# A nanobody against a helical face of a VapC family toxin

A surface that mixes hydrocarbon with charge poses two problems at once. A binder must cover the nonpolar patches closely enough to displace water, and it must offer new partners to any charged or polar groups it buries along the way. The site considered here, on a type II toxin-antitoxin system VapC family toxin from Tetrasphaera, is such a surface, built largely of helices and their adjoining loops.

Target sequence: MIIETSALVSILLDEPESVRLTRAVSTANRRWLSVANYVEASVVLQRRFGTARLADVDRLCTALQISIRSVTPRMGDLAVQAHVRYGQGSGHPAGLNFGDCFAYALAMDSGQPLLFVGRDFARTDVPAAAW

Starting nanobody (VHH): QVQLQESGGGLVQAGGSLRLSCTTSGLSSSRTVMSWFRQAPGEEREFVGAIKAGSGRTDYADSVKGRFTISRDNAKNTFYLQMNSLKTEDTAVYYCAAVSLNLSPPSGRPYYWGQGTQVTVSS

The predicted pose of the binder on its target:
Amino acid sequence: MIIETSALVSILLDEPESVRLTRAVSTANRRWLSVANYVEASVVLQRRFGTARLADVDRLCTALQISIRSVTPRMGDLAVQAHVRYGQGSGHPAGLNFGDCFAYALAMDSGQPLLFVGRDFARTDVPAAAW
Amino acid sequence: QVQLQESGGGLVQAGGSLRLSCTTSGLSSSRTVMSWFRQAPGEEREFVGAIKAGSGRTDYADSVKGRFTISRDNAKNTFYLQMNSLKTEDTAVYYCAAVSLNLSPPSGRPYYWGQGTQVTVSS
Repeated sequence: MIIETSALVSILLDEPESVRLTRAVSTANRRWLSVANYVEASVVLQRRFGTARLADVDRLCTALQISIRSVTPRMGDLAVQAHVRYGQGSGHPAGLNFGDCFAYALAMDSGQPLLFVGRDFARTDVPAAAW
Repeated sequence: QVQLQESGGGLVQAGGSLRLSCTTSGLSSSRTVMSWFRQAPGEEREFVGAIKAGSGRTDYADSVKGRFTISRDNAKNTFYLQMNSLKTEDTAVYYCAAVSLNLSPPSGRPYYWGQGTQVTVSS
């Protein structure tokens, strides 16, 4: 299972979906997070709370046994192709942002389903994790 | 040390009710998601429902919605599963399980598990 920024932030901020997302993550066989989305989630917390909650991202990854994965050159190529096909400004309704493209790339490179909140990834060919 | 202990299992007729309890220790109430799972013989462990202790937010499997309710008693560090309108398909070993969002779990899995309690629904 690939976890990306929307899912991670939903758990961190105790959004209405947080209980269902925590179950989906906790019952998965593998839990991977792209380092790009780790940075993105950390920036989301930094913008909202300053440095006070930055440790929460690392604490959550430890508690949920999430492995942070590096971006390879192959994933970089996949992320570029994702942006060409589904990116903001492509004309496609998915409208993936920069961080979304790395989540897409890790999911496609690993063959693992992506855990996300919202509709953007649902409009792509990425396999979706049930939650 | 985290400890979970289920109680309240037993034999009940179809259409009846039963309440399971899970007593906890070593968990922060505000940062814990408490879950119930069940496992019938020869089957995989199935999610039943969950509650986040701090917010009271809940989630239930479709198969139990409207029949099962999770609640807690903060004073007793106890979580409950109220099971109403029981069916023979509800026969299983029921496990309480916890995820603490601020503790390091045992190697390999986020959940802390209880020992289980048997529920048998007769026709």

All structures here are computed, and each outcome is a prediction drawn from the modelled interface, with nothing measured. Residues are numbered sequentially along each chain, without an antibody numbering scheme.

At the start, the binder's CDR2 meets the target's Asp14, Glu15, Pro16, Arg20 and Arg23. Its CDR3 reaches from target Thr22, Ser26 and Thr27 across to Leu64 and Gln65. Every mutation is made in the binder, and each round is compared with the best design so far.

## Round 1

Lys52→Arg, in CDR2, is expected to enhance affinity. The binder's lysine packs against target Asp14 and forms a salt bridge with it. Arginine does the same and adds a hydrogen bond to the backbone of target Ile11, probably because its broad guanidinium group can serve several acceptors at once. Binder Ser55 also gains a hydrogen bond to target Asp14, and binder Leu101 settles against target Ile11, while framework Phe37 loses contact with target Thr27. This becomes the best design so far.

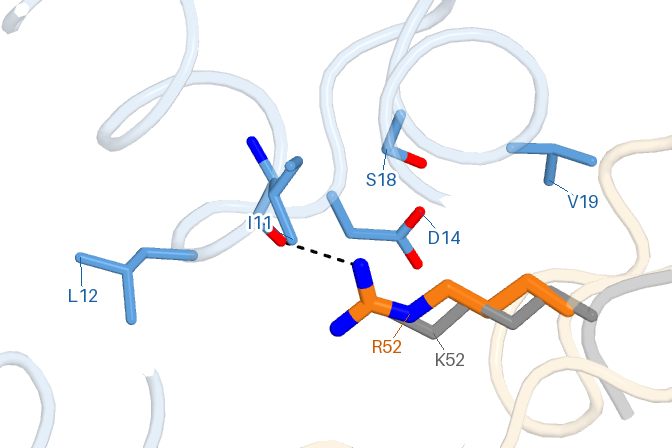
Lys52→Arg near target Ile11, Asp14 and Ser18, with the old side chain in gray, the new one in orange and target residues in blue. Each close-up shows one of several predicted models, with close polar atoms joined by dashes; a bond that most other predictions lack is treated as absent in the text.

## Round 2

With Val99→Ser in CDR3, predicted affinity falls. Valine packs against target Thr22; serine gives that up and hydrogen-bonds to target Ser26. New hydrogen bonds elsewhere in the loop do not rescue the design. A likely reason is that they mostly replace bonds to water, leaving the lost nonpolar contact uncompensated. Valine stays.

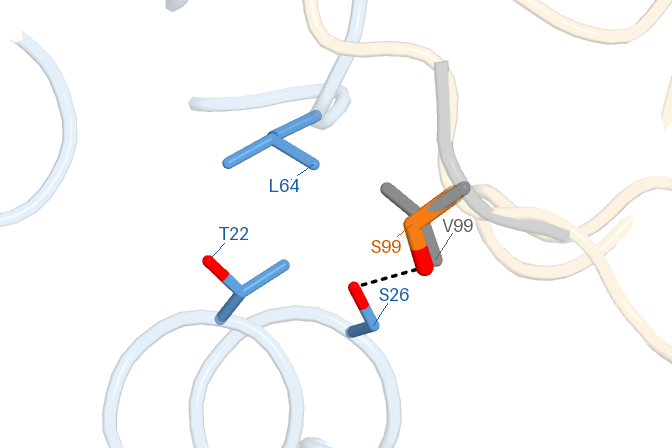
Val99→Ser with target Thr22, Ser26 and Leu64.

## Round 3

Ala50→Pro, in CDR2, is computed to be highly unfavorable. Proline packs against target Val19, which alanine only grazes, and binder Asp59 switches its salt bridge from target Arg23 to Arg20. These changes hardly explain so large a penalty. Proline's restricted backbone and missing amide hydrogen may distort the strand leading into the loop. Alanine is kept.

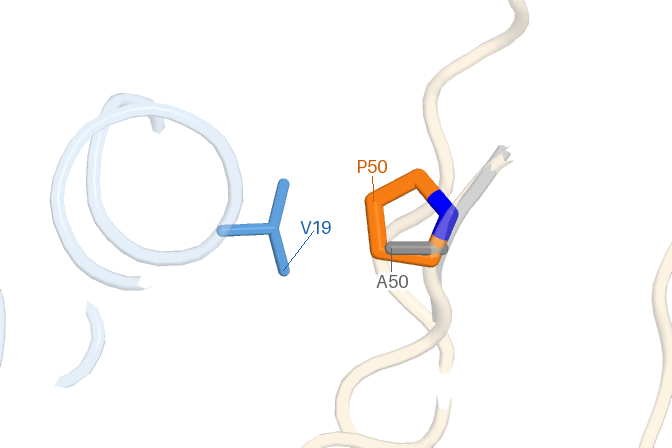
Ala50→Pro beside target Val19.

## Round 4

Together, Arg52→Gly, Asp59→Tyr and Arg109→Lys are expected to reduce affinity sharply. No reliable binding pose emerges, so only the former contacts can be read. Glycine cannot reproduce the bonds from binder Arg52 to target Ile11 and Asp14, and tyrosine lacks the charge that pairs binder Asp59 with target Arg23. Either loss could matter, whereas the change at the peripheral position 109 is conservative. The set is discarded.

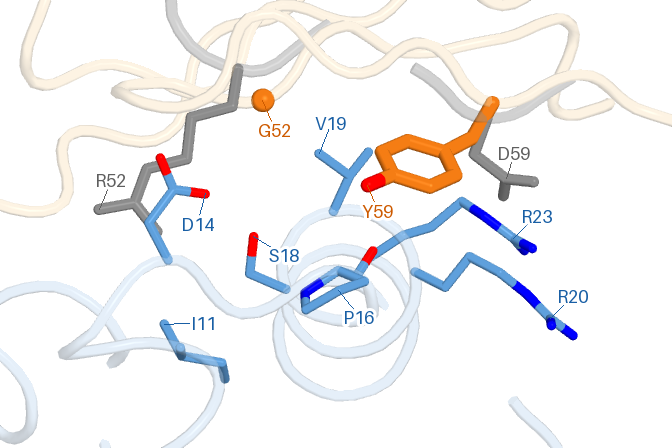
Asp59→Tyr and Arg52→Gly laid onto the earlier design's pose, near target Ile11, Asp14, Arg20 and Arg23.

## Round 5

The variant with Asp59→Phe, Leu103→Glu and Ser104→Gly is expected to be a much weaker binder. Its placement on the target is uncertain. Binder Leu103 and Ser104 only brush the region around target Ala63, so the missing salt bridge to target Arg23 is an obvious suspect, although a new charge and a flexible glycine could also unsettle CDR3. None is retained.

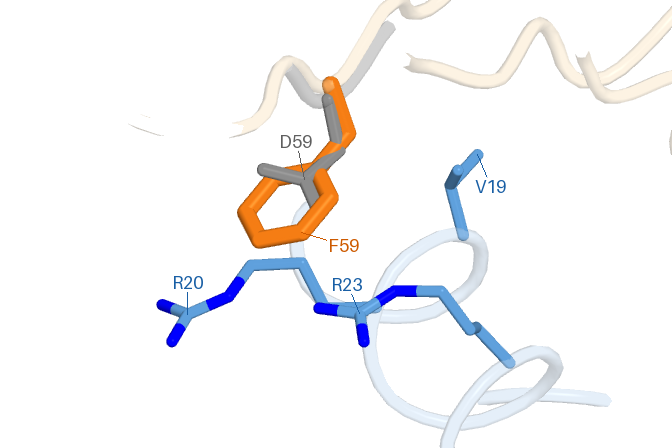
Asp59→Phe laid onto the earlier design's pose, with target Val19, Arg20 and Arg23.

## Round 6

Predicted affinity falls steeply with Asp59→Val, Pro110→Asp and Tyr111→Ser, and the model cannot dock the variant convincingly. Besides removing the partner of target Arg23, the set replaces binder rings that rest on target Ser26, Thr27, Arg31 and Leu64 with small polar groups. Both CDR2 and CDR3 may lose their hold, and the variant is dropped.

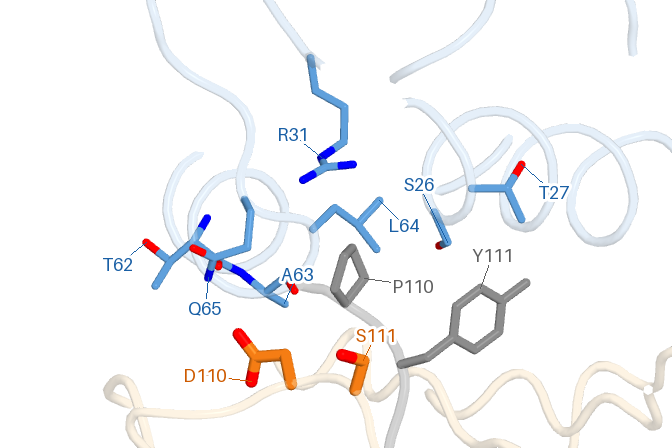
Pro110→Asp and Tyr111→Ser laid onto the earlier design's pose, near target Ser26, Thr27, Arg31 and Leu64.

## Round 7

Arg109→His, in CDR3, is computed to be about neutral. Arginine skims target Ala28, Asn29 and Gln65, and histidine skims only Gln65. Neither side chain appears to contribute much at this edge of the interface. Arginine remains.

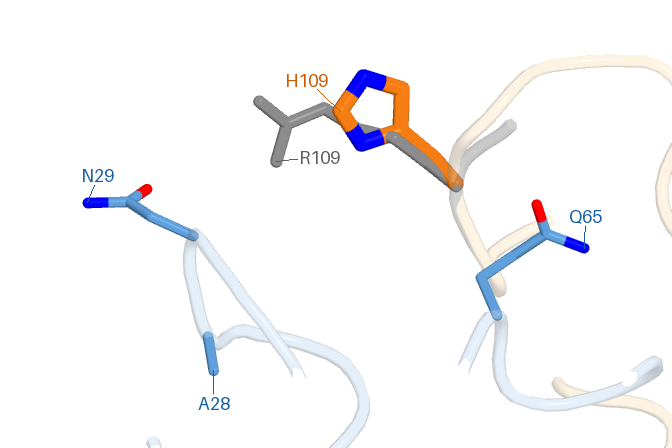
Arg109→His with target Ala28, Asn29 and Gln65.

## Round 8

Thr58→Val, in CDR2, leaves predicted affinity essentially unchanged. The two side chains have nearly the same shape, and each makes only glancing contact with target Val19. Exchanging a hydroxyl for a methyl presumably gains little where so little is buried. Threonine stays.

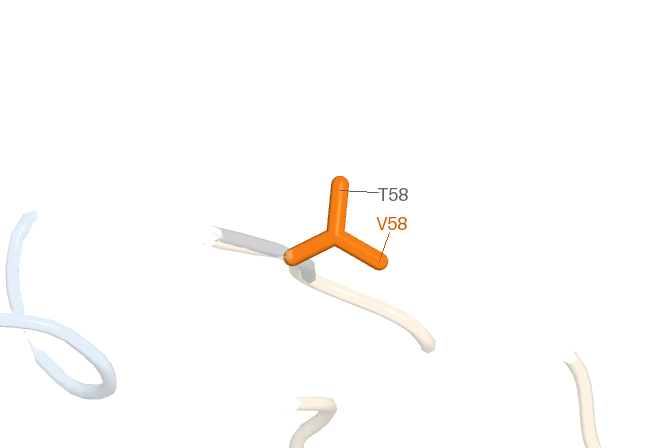
Thr58→Val, with no target residue close enough to be drawn.

## Round 9

Tyr111→Glu, in CDR3, is expected to hurt binding. Tyrosine lies against target Ser26 and Thr27, while glutamate keeps only the Ser26 contact. The carboxylate gains no salt bridge, so the cost may come from partly burying a charge where a broad, uncharged ring fits. Tyrosine is retained.

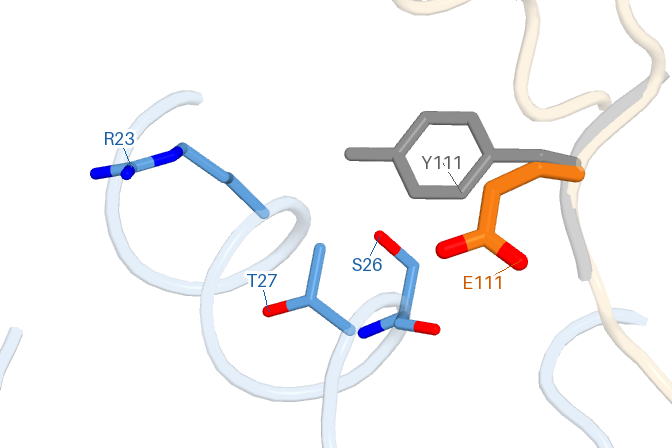
Tyr111→Glu with target Arg23, Ser26 and Thr27.

## Round 10

Combining Asp59→Met, Ser104→Phe and Pro110→Arg is computed to be strongly unfavorable. The complex has no dependable pose. Methionine cannot pair with the charge of target Arg23, phenylalanine adds bulk near target Ala63, and the new arginine could repel target Arg31. These possible causes cannot be separated, and the set is rejected.

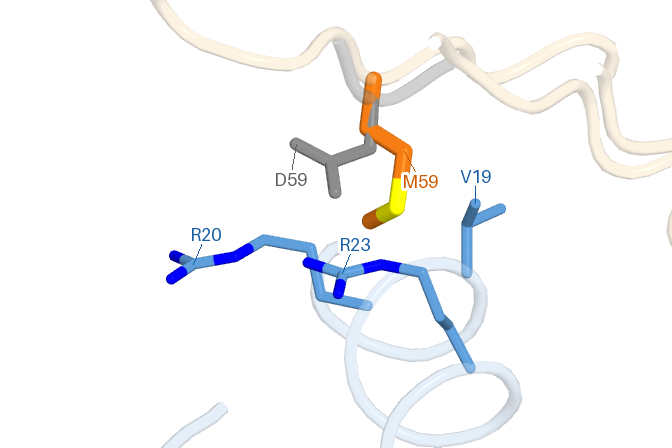
Asp59→Met laid onto the earlier design's pose, with target Val19, Arg20 and Arg23.

## Round 11

With Arg52→Lys, Arg57→Tyr and Pro110→Leu, predicted affinity holds roughly steady. Lysine keeps the salt bridge to target Asp14 but loses the hydrogen bond to the Ile11 backbone. Tyrosine gives up the bonds that binder Arg57 makes to Asp14, while still packing on target Glu15 and Pro16. Leucine preserves proline's contacts with target Ser26, Arg31 and Leu64 and also reaches Gln65.

Because lysine is the less favored residue at position 52 in round 1, the other two mutations may together offset its return. The best design so far is unchanged.

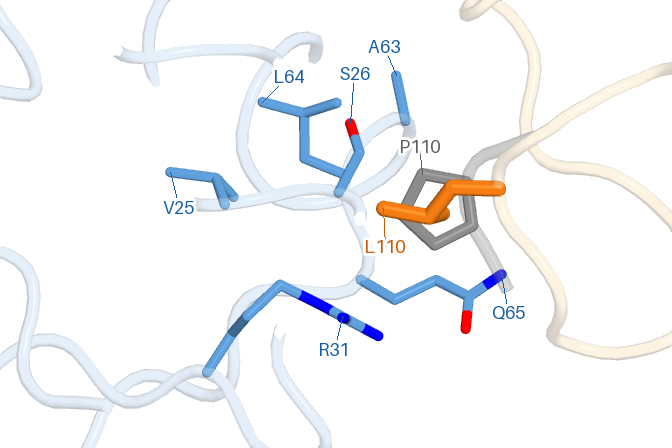
Pro110→Leu with target Ser26, Arg31, Leu64 and Gln65.

## Round 12

Arg52→Gln, Val99→Gln and Leu101→Met together are expected to hurt binding badly, and no trustworthy pose is found. The first removes a positive charge from beside target Asp14, and the second puts a polar amide in place of the valine on target Thr22. The third reshapes the side chain that packs against target Ile11 and Leu60. Any could contribute, and none is kept.

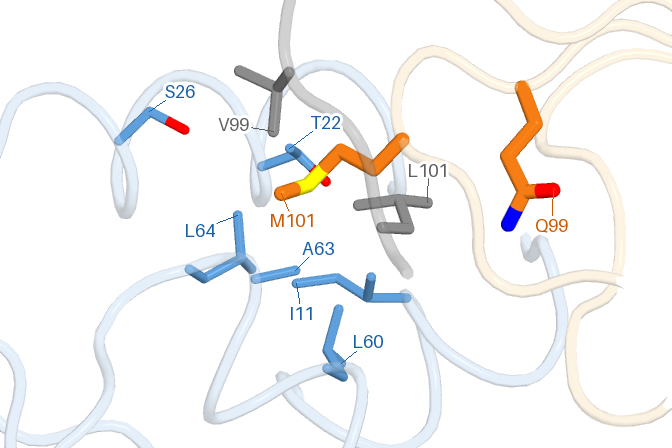
Leu101→Met and Val99→Gln near target Ile11, Thr22, Leu60 and Leu64.

## Round 13

A design carrying Ile51→Ala, Leu101→Val and Leu103→Pro is expected to be a far weaker binder. The shorter valine leaves target Ile11 and Leu60 and rests on target Arg59 and Ala63. Positions 51 and 103 make little contact before or after, but could affect loop shape. CDR3 gains backbone hydrogen bonds to target Arg31 and Gln65 while losing packing at binder Pro105, Pro110 and Tyr111. As in round 2, added hydrogen bonds seem a poor exchange for packing, and the set is dropped.

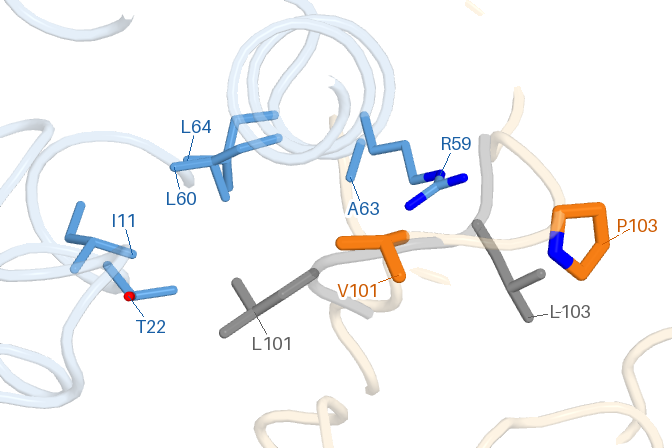
Leu101→Val and Leu103→Pro near target Ile11, Arg59, Leu60 and Ala63.

## Round 14

Predicted affinity falls markedly with Ser100→Asn, Asn102→His and Pro110→Tyr, all in CDR3. Position 100 still barely reaches target Ala63, and the histidine gains packing on target Arg59. The new tyrosine hydrogen-bonds to target Arg31 and packs on Ser26 and Gln65, but loses proline's contact with Leu64. Binder Tyr111 also leaves target Thr27. Uncovering Leu64 may be costly, though the contacts do not single out a cause. The variant is set aside.

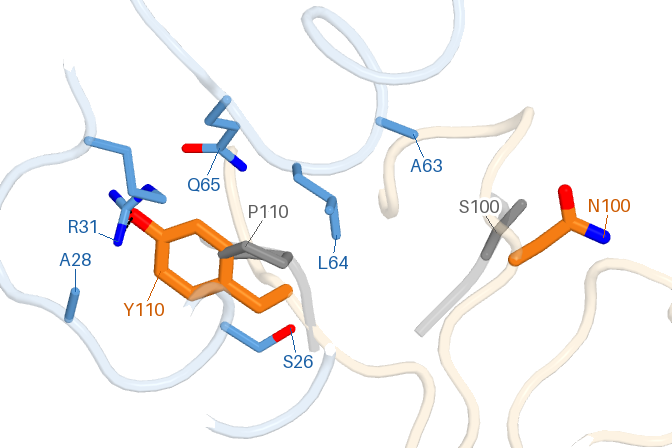
Pro110→Tyr and Ser100→Asn near target Ser26, Arg31, Ala63 and Leu64.

## Round 15

Ser100→Thr, Gly108→Leu and Pro110→His are jointly expected to reduce affinity greatly. The binding pose becomes uncertain. Binder Gly108 lies near target Arg31 and Gln65, where leucine might crowd the interface or prevent a tight turn, and histidine brings a polar ring to the contact with target Leu64. The threonine is a milder change at a marginal contact. None is carried forward.

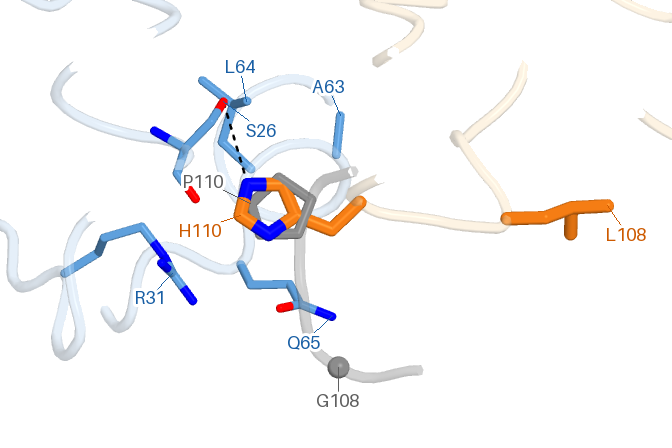
Pro110→His and Gly108→Leu near target Arg31, Leu64 and Gln65.

## Round 16

Ser55→Gly, in CDR2, is expected to hurt binding severely. Serine hydrogen-bonds to target Asp14, and with glycine the model finds no convincing pose. The starting design lacks that bond too, so its loss may not be the whole explanation. Glycine could also loosen the loop that presents binder Arg52. Serine stays.

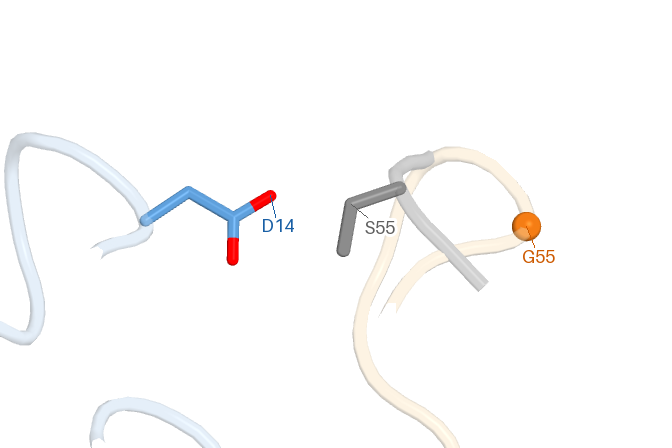
Ser55→Gly laid onto the earlier design's pose, beside target Asp14.

## Round 17

The combination of Arg57→Asn, Leu101→Arg and Arg109→Trp is computed to be very unfavorable. It yields no credible complex. Asparagine shortens and neutralizes a side chain that engages target Asp14, Glu15 and Pro16, while tryptophan adds bulk at the rim. The new arginine would bring a charge to the nonpolar patch of target Ile11 and Leu60, a plausible but unisolated cause. The set is discarded.

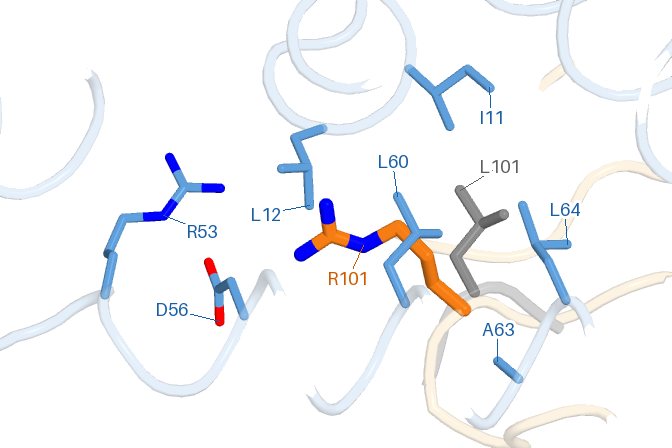
Leu101→Arg laid onto the earlier design's pose, near target Ile11, Asp56, Leu60 and Leu64.

## Round 18

With Arg57→Tyr, Asn102→Leu and Pro110→Leu, predicted affinity rises. Tyrosine again packs on target Glu15 and Pro16 without bonding to Asp14, but binder Arg52 is still present, and binder Ser55 adds a backbone hydrogen bond to that aspartate. Leu102 packs on target Arg59, whereas asparagine only brushes target Ala63. Leu110 covers target Ser26, Arg31, Leu64 and Gln65. Binder Ser104 replaces Pro105 against target Ala63, the backbone of binder Gly108 bonds to target Gln65, and binder Tyr111 loses target Thr27.

This variant differs from that of round 11 at both positions 52 and 102, so the gain cannot be assigned to Leu102 alone. All three mutations are adopted.

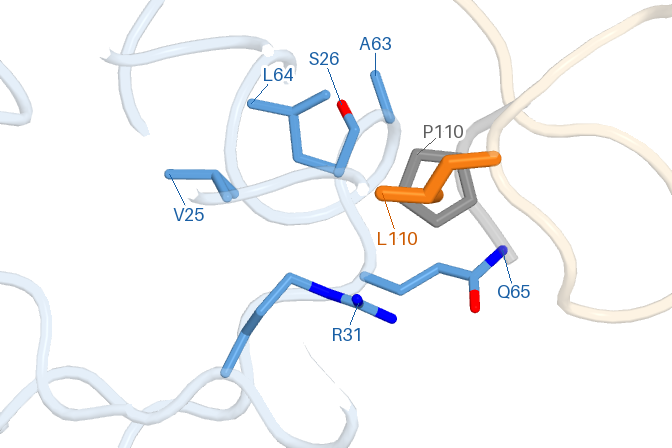
Pro110→Leu with target Val25, Ser26, Arg31, Ala63, Leu64 and Gln65.

## The resulting design

The best design overall carries Lys52→Arg, Arg57→Tyr, Asn102→Leu and Pro110→Leu. It is expected to be a much stronger binder than the starting nanobody, and its interface is modelled with confidence.

Final sequence: QVQLQESGGGLVQAGGSLRLSCTTSGLSSSRTVMSWFRQAPGEEREFVGAIRAGSGYTDYADSVKGRFTISRDNAKNTFYLQMNSLKTEDTAVYYCAAVSLLLSPPSGRLYYWGQGTQVTVSS

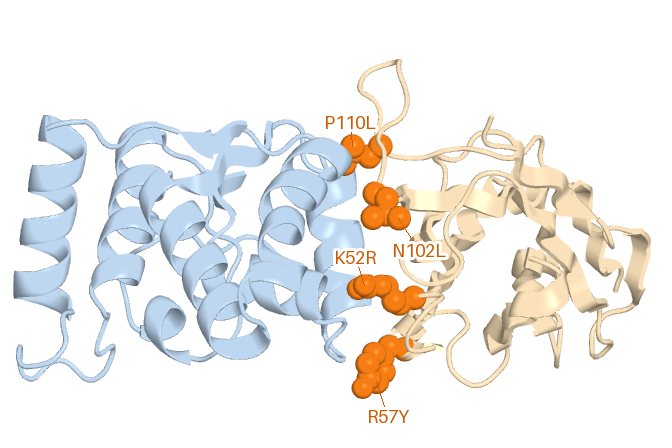
The whole final complex, with the target in pale blue, the binder in pale orange and side chains that differ from the start as orange spheres.

## What this target wants from a binder

Around target Asp14, the predictions favor a positive charge supported by hydrogen-bond donors. Arginine at binder position 52 and serine at 55 supply these, and each is backed by a single mutation. With them in place, position 57 can be a tyrosine lying over target Glu15 and Pro16. Aspartate at binder position 59 complements target Arg23. Every variant lacking it fares poorly, although each also carries other mutations.

In CDR3, the predictions favor aliphatic side chains: Val99 on target Thr22, Leu101 on target Ile11, Leu60 and Leu64, and Leu110 between target Ser26 and Leu64. Binder Leu102 on target Arg59 fits this pattern, but neither new leucine is tested alone. Tyrosine at binder position 111 is preferred to glutamate beside target Ser26, while positions 58 and 109 tolerate the substitutions tried singly.

The predictions weigh against proline at binder position 50, glycine at 55 and serine at 99. Less directly, they discourage charged or aromatic side chains at 110 and replacing the leucine at 101. Overall, they favor adding hydrogen bonds where the existing packing survives, and disfavor giving up nonpolar contact to obtain them.